User: A tyrosine sits on a strand of my target, a bacterial nucleotidyl transferase of the AbiEii/AbiGii toxin family, and a 78-residue minibinder lies alongside it.

The target sequence is: MTEYTRPATWEDVKLLATLLARHGVAWALIGGYAVGAHGFVRFSEDVDILVDPSPENARRWIAALSELPDGAARELEGEDDVFEREGQYAIRVNDEFTVDVMPAAGGHGWSELSRFIEEREIDDVCLPVLGLEGLLLTKEGGRDKDRADARVLRSALERLRGGRDRGSD

The starting binder is: GRIELLFNLGAYRFVPVIDRRGDVQTLFIIAEPLSAPPDDEDAQERFYIRDSDLDPNISLLDNFYVIMKRILAELESR

Predicted complex (target, then binder):
Amino acid sequence: MTEYTRPATWEDVKLLATLLARHGVAWALIGGYAVGAHGFVRFSEDVDILVDPSPENARRWIAALSELPDGAARELEGEDDVFEREGQYAIRVNDEFTVDVMPAAGGHGWSELSRFIEEREIDDVCLPVLGLEGLLLTKEGGRDKDRADARVLRSALERLRGGRDRGSD
Amino acid sequence: GRIELLFNLGAYRFVPVIDRRGDVQTLFIIAEPLSAPPDDEDAQERFYIRDSDLDPNISLLDNFYVIMKRILAELESR
């Protein structure tokens, strides 16, 4: 079943967002697709989501992800306290496409990062996306790749705060 | 579908694997640099776990965590 997992697409992100909203999940898009949602060219094979680690929210996202085509998340049905104690890991759900579910990124947890969540629209689908400041926090302490991403994010923040018009050149 | 746990420690991602074939259980950890492309199998390294590597007084998850930290120290020493 998981042997035929394919790279995700924006259609998959929109499906995922729809399912998560229907189930009342507290979440945000992070990682490469979130960078892409802010207008940067960024290829990503997996969909990364940040979630509230509460047991109630876990029951909700497990139920939502169980509706994906392969039903991979059904292995977690009946679980709810999946991030207790060692909440420094992601749970990878290998469905037709891969969803990585995590309660923290870059050493920063949901309670800290959730204030940076922004609503964004992609092809008439509204979804919560971690904003540029939040995404920058998720890149702390990484390798050169994370520092390169951080430089791009920092530059984008400076342009937005500086008020520069896109057409001024 | 398959569920996996992904641990980011230092500059590496670790994926503990429990492979069961009939009565035989094989434990290993896949380590890969966070900077590597996700499908680059040449960047992955497998670290097989023997029964003697496990502490029977702690959970399997805690055993994996101890072993991953040991592997990280080795990788950082290279």

How does the binder sit there?

Advisor: Every structure and binding effect here comes from computation, and none from measurement. The binder's first strand pairs, backbone to backbone, with the target strand running from that tyrosine, Tyr89, to Asn94. Beside it, a target helix presents Glu75 and Leu76. Substitutions are always in the binder, and each candidate is compared with the working design, the best so far.

User: Binder Ile3 packs against target Glu75, Leu76 and Val93, Phe7 rests on target Tyr89, and Tyr65 grazes target Glu86. What does Ile3Trp + Phe7Ile + Tyr65Arg do?

Advisor: It is predicted to impair binding severely, and no reliable pose emerges. Tryptophan may be too bulky for the space isoleucine fills, but the other substitutions could be just as responsible.

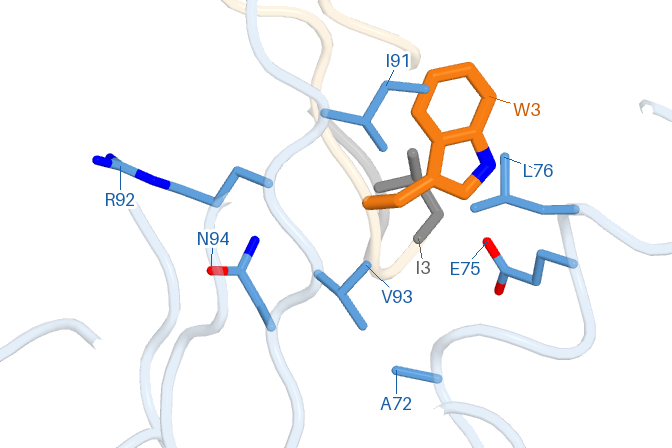
Ile3Trp near target Glu75, Leu76 and Val93, with the old side chain gray, the new one orange and target residues blue. In every panel, a dashed line is a polar contact in that particular model; the text counts only contacts that most of the models share.

User: Binder Leu6 makes a backbone hydrogen bond with target Ala90 and leans on target Arg92. How does Leu6Phe fare?

Advisor: This candidate is predicted to impair binding. The ring keeps those contacts and adds packing against target Ala90 and Asp100, so touching more of the target is not necessarily a gain. The contacts do not explain the loss.

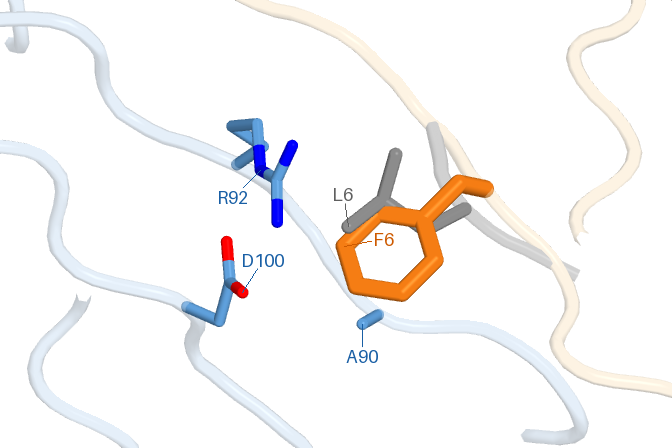
Leu6Phe beside target Ala90, Arg92 and Asp100.

User: What about Phe7Tyr + Arg13Gln + Glu74Tyr? Binder Phe7 packs on target Tyr89, Arg13 is close to target Arg92, and Glu74 has no lasting contact.

Advisor: Together they are predicted to improve binding, and this becomes the working design. Tyr7 packs on target Gln88 as well as Tyr89, while Gln13 and Tyr74 make no steady contact. Removing a positive charge near target Arg92 plausibly eases repulsion, though no single substitution can take the credit.

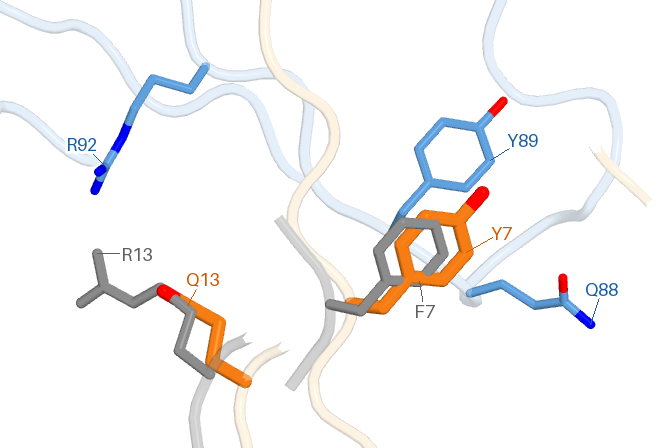
Phe7Tyr and Arg13Gln with target Gln88, Tyr89 and Arg92.

User: Binder Leu6 still meets target Ala90 and Arg92. What does Leu6Phe do in this background?

Advisor: Here it is predicted to impair binding sharply, leaving no trustworthy pose. The rigid ring may be hard to accommodate in this arrangement of the paired strands, but that is only an inference.

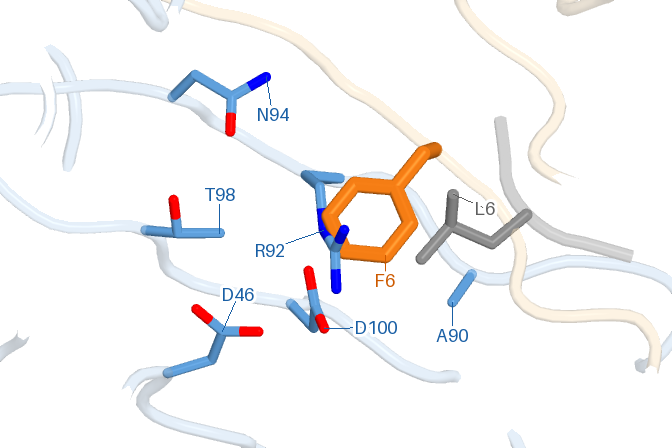
Leu6Phe, laid onto the earlier pose, near target Ala90, Arg92 and Asp100.

User: Binder Glu4 pairs with the backbone of target Arg92, packs on that residue and hydrogen-bonds to target Asn94. Tyr7 lies against target Gln88 and Tyr89, and Asp62 forms a salt bridge with target Arg85. What follows from Glu4Thr + Tyr7Asn + Asp62Trp?

Advisor: The combination is predicted to impair binding greatly, and the binder cannot be placed with confidence. It removes an aromatic ring and the acids facing two target arginines, any of which could matter.

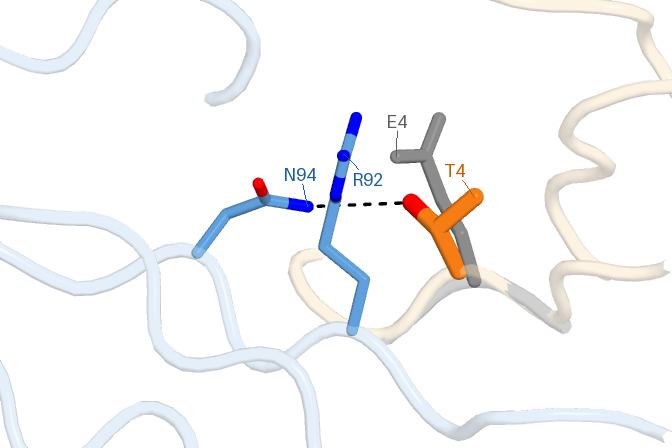
Glu4Thr beside target Arg92 and Asn94.

User: Tyr74, in the binder's helix, has no steady contact with the target. What happens with Tyr74Asp?

Advisor: That alone is predicted to impair binding heavily. Asp74 makes no steady contact either, but the pose shifts and binder Arg2 loses its backbone hydrogen bond to target Glu75. Aspartate is a poor helix former, so the effect may travel through the binder's own fold.

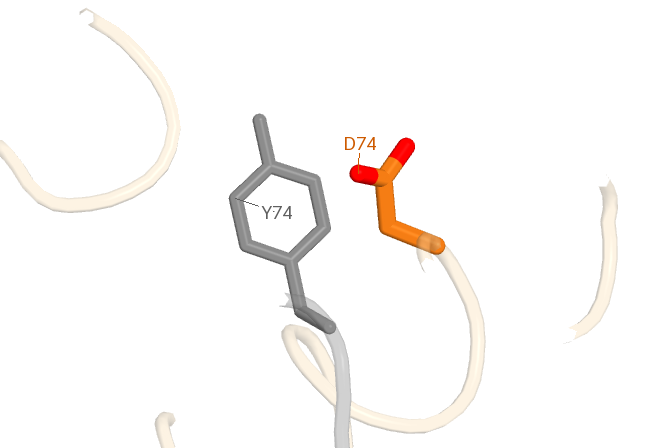
Tyr74Asp, with the old binder laid onto the new pose and no target residue close enough to draw.

User: Binder Arg2 forms a salt bridge with target Asp70, packs on target Ala72, and hydrogen-bonds with target Glu75 and Asn94. Leu5 packs on target Tyr89, and Ser35 brushes target Gly142 and Asp144. How about Arg2Gln + Leu5Lys + Ser35Gly?

Advisor: This set is predicted to impair binding. Gln2 keeps Ala72 and Asn94 but loses Asp70 and Glu75. Lys5 leaves Tyr89 for target Gln88 and a salt bridge with target Glu79, while Gly35 only skims Gly142. The new charge pair apparently fails to repay what is lost.

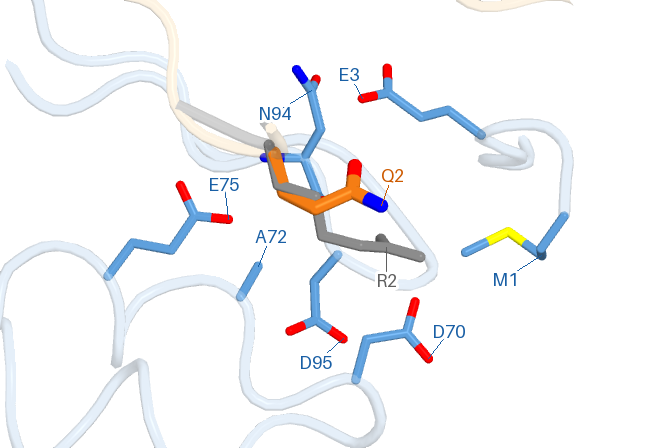
Arg2Gln among target Asp70, Ala72, Glu75 and Asn94.

User: In a binder loop, Leu34 packs on target Arg143 and Ser35 lightly meets target Gly142 and Asp144. Binder Asp62 pairs with target Arg85. What does Leu34Met + Ser35Arg + Asp62Glu give?

Advisor: It is predicted to impair binding by a wide margin, with no dependable pose. Arg35 could be repelled by target Arg143, or the longer Glu62 could misplace its charge. This candidate cannot separate the possibilities.

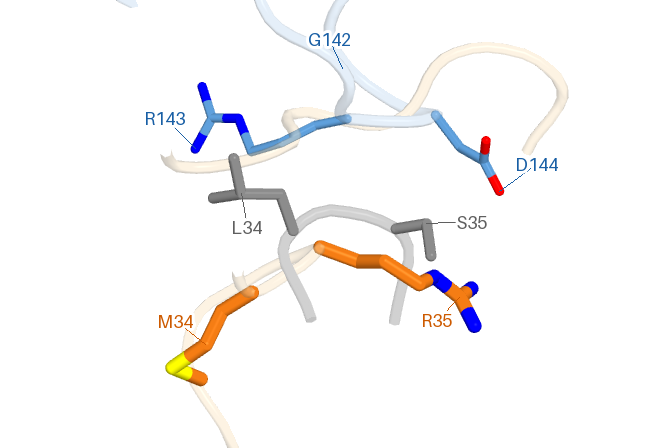
Ser35Arg and Leu34Met, laid onto the earlier pose, by target Gly142, Arg143 and Asp144.

User: Binder Tyr65 now packs on target Gln88. What is the effect of Tyr65Glu?

Advisor: The substitution is predicted to impair binding severely, and the complex has no credible pose. In this arrangement the ring probably supplies packing against Gln88 that a flexible acid cannot replace.

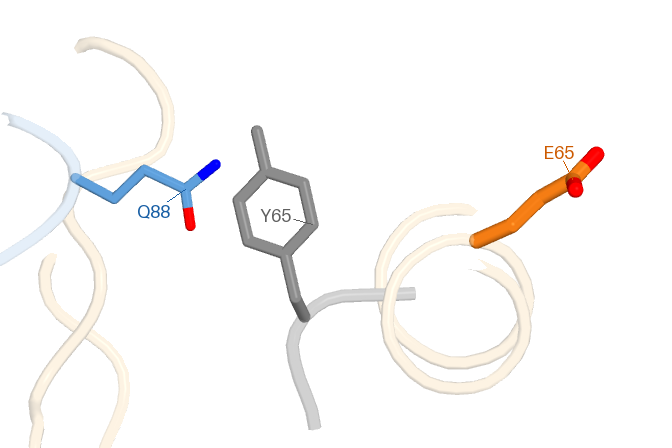
Tyr65Glu, laid onto the earlier pose, next to target Gln88.

User: Consider Leu5Phe + Leu6Met + Leu34Met. Binder Leu5 touches target Tyr89, Leu6 meets target Ala90 and Arg92, and Leu34 rests on target Arg143.

Advisor: Although all stay hydrophobic, the change is predicted to impair binding. The old contacts survive, Phe5 adds target Ile91, and Met6 adds target Asp100. Phe6 also reached Asp100 in a candidate that lost ground, so nonpolar bulk against that acid may be unhelpful, though it is not isolated here.

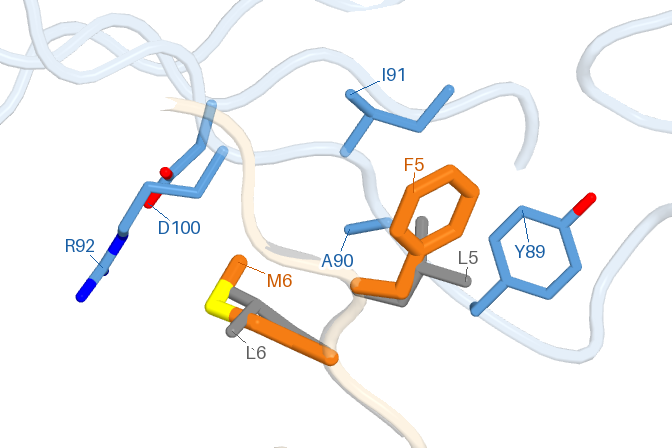
Leu6Met and Leu5Phe along target Tyr89, Ala90, Ile91, Arg92 and Asp100.

User: And Arg2Asn + Glu4Asp + Leu34Met? Binder Arg2 reaches target Asp70, Ala72, Glu75 and Asn94, Glu4 meets target Arg92 and Asn94, and Leu34 packs on target Arg143.

Advisor: These are predicted to impair binding. Asn2 holds only Asn94, Asp4 keeps the glutamate's contacts, and Met34 just grazes target Gly142 and Arg143. Binder Leu5 picks up target Ile91. The shorter reach at position 2 may contribute, but so may the looser loop contact.

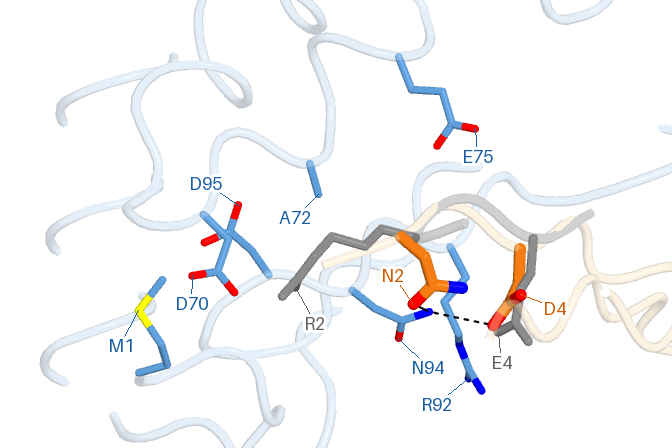
Arg2Asn and Glu4Asp near target Asp70, Glu75, Arg92 and Asn94.

User: Pro16, in the binder's second strand, makes no lasting contact with the target. What about Pro16Ala?

Advisor: It is predicted to improve binding greatly and is carried forward into the working design. Ala16 has no steady contact either, but the pose shifts. Binder Ile3 gains target Ala72, Leu5 gains target Ile91, and Glu4 forms a salt bridge with target Arg92, while binder Arg2 lets go of target Asp70 and Ala72.

Proline lacks a backbone amide hydrogen and tends to distort strands. Alanine probably allows a more regular sheet that seats the first strand better.

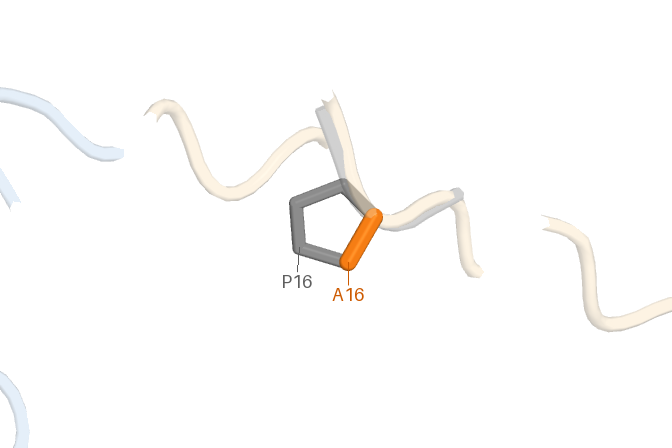
Pro16Ala, with the old binder laid onto the new pose and no target residue within drawing range.

User: Binder Glu4 has that salt bridge with target Arg92, Leu6 now pairs with and packs on target Tyr89 and Ala90, and Gln25 hydrogen-bonds to target Glu75. How does Glu4His + Leu6Phe + Gln25Thr compare?

Advisor: It is predicted to leave binding about the same, so the working design stays. His4 keeps the backbone pairing and packing without the salt bridge, and Thr25 loses Glu75. Phe6 adds packing on Arg92, and binder Tyr7 gains a hydrogen bond to target Gln88. The shifted pose may have room for the ring, or gains and losses may cancel.

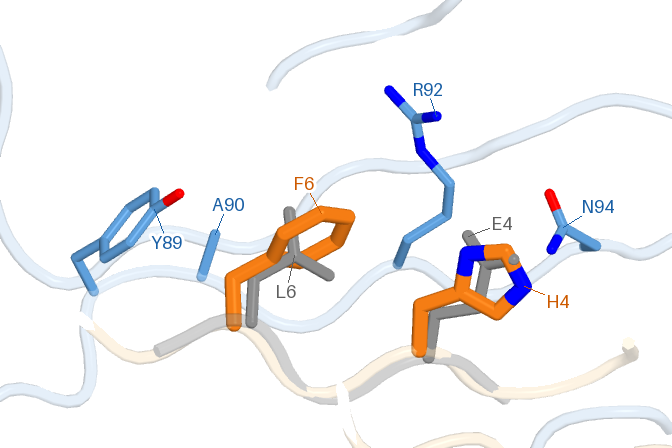
Leu6Phe and Glu4His beside target Tyr89, Ala90, Arg92 and Asn94.

User: Binder Asn8 pairs with the backbone of target Gly87 and packs on target Tyr89, and Glu32 has no steady contact. Tyr65 packs on target Arg85 and hydrogen-bonds to the backbone of target Glu86. What of Asn8Glu + Glu32Ser + Tyr65Glu?

Advisor: The trio is predicted to leave binding essentially unchanged and is not kept. Glu8 preserves the asparagine's contacts, and Ser32 stays clear. Glu65 forms a salt bridge with Arg85, and binder Lys69 gains one with Glu86. Position 65 now faces an arginine, which may be why an acid that was costly before is tolerated in this combination.

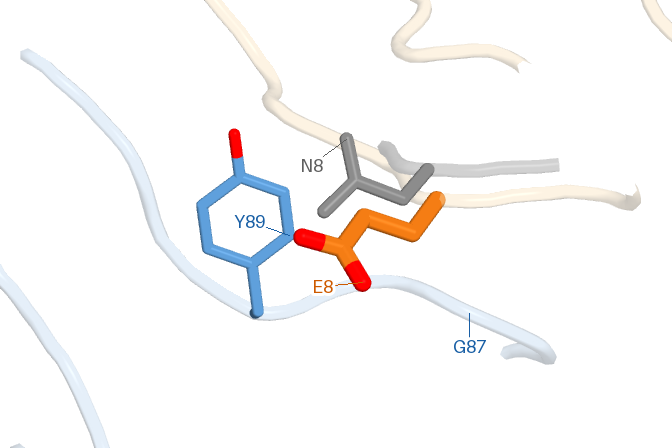
Asn8Glu next to target Gly87 and Tyr89.

User: Binder Tyr7 packs on target Gly87 and Gln88, Leu60 skims target Glu79, and Leu61 packs on target Glu79, Val82 and Arg85. What does Tyr7Ile + Leu60Asn + Leu61Asp do?

Advisor: This candidate is predicted to impair binding strongly. The pose shifts, leaving Ile7 only brushing target Tyr89, Asn60 brushing Arg85, and Asp61 with just a salt bridge to Arg85. Binder Arg2 regains target Asp70, but Ile3, Leu5 and Leu6 all lose contacts along the paired strand. The missing ring and hydrophobic helix face probably outweigh the new charge pairs.

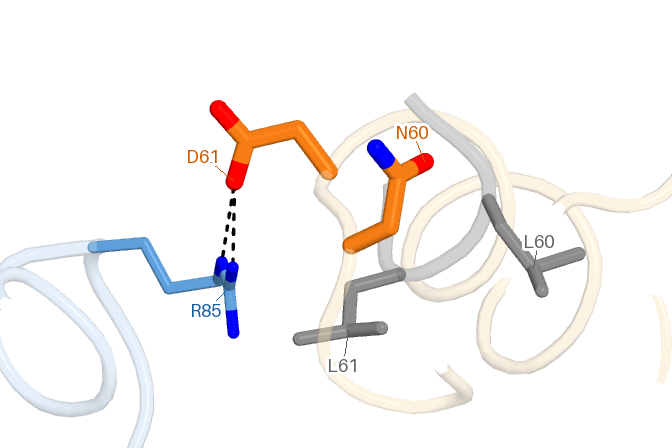
Leu61Asp and Leu60Asn near target Arg85, with the old binder laid onto the new pose.

User: Which design comes out best overall?

Advisor: The one carrying Phe7Tyr + Arg13Gln + Pro16Ala + Glu74Tyr. It is predicted to improve binding greatly over the start, and its interface is modelled with confidence.

Its sequence is: GRIELLYNLGAYQFVAVIDRRGDVQTLFIIAEPLSAPPDDEDAQERFYIRDSDLDPNISLLDNFYVIMKRILAYLESR

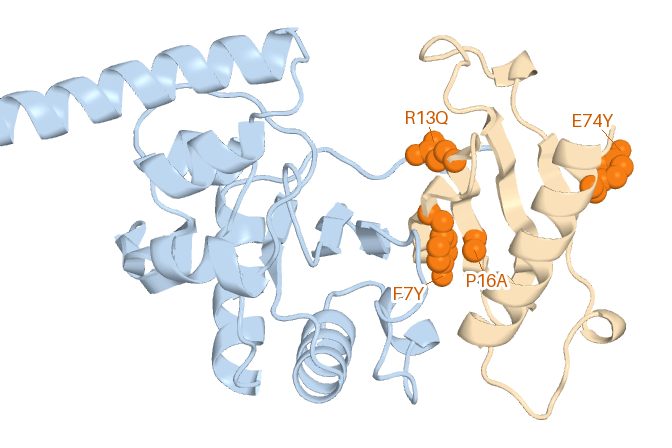
The final complex, with the target pale blue, the binder pale orange and side chains that differ from the start as orange spheres.

User: So what does this target want from a binder?

Advisor: The predictions favor a strand whose backbone, at binder positions 2, 4, 6 and 8, pairs with the target from Asn94 back to Gly87. Along it, they favor moderate hydrophobic side chains: Ile3 against target Ala72, Glu75, Leu76 and Val93, Leu5 on target Ile91, and Leu6 on target Tyr89 and Ala90. An aromatic residue suits position 7, though every replacement of the ring came with other substitutions. Target Arg92 seems to prefer acidic or neutral neighbors, such as binder Glu4 and Gln13.

On the flanks, binder Arg20 and Gln25 meet target Glu75, Leu61 offers a hydrophobic surface to target Val82, and Asp62 and Tyr65 engage target Arg85.

The predictions argue against proline at binder position 16 and aspartate at 74, although neither position contacts the target steadily. Phenylalanine at 6 and glutamate at 65 are risky, being tolerated only in combinations after the pose shifts. Above all, the predictions favor a well-seated strand and preserved packing over extra bulk or a new salt bridge.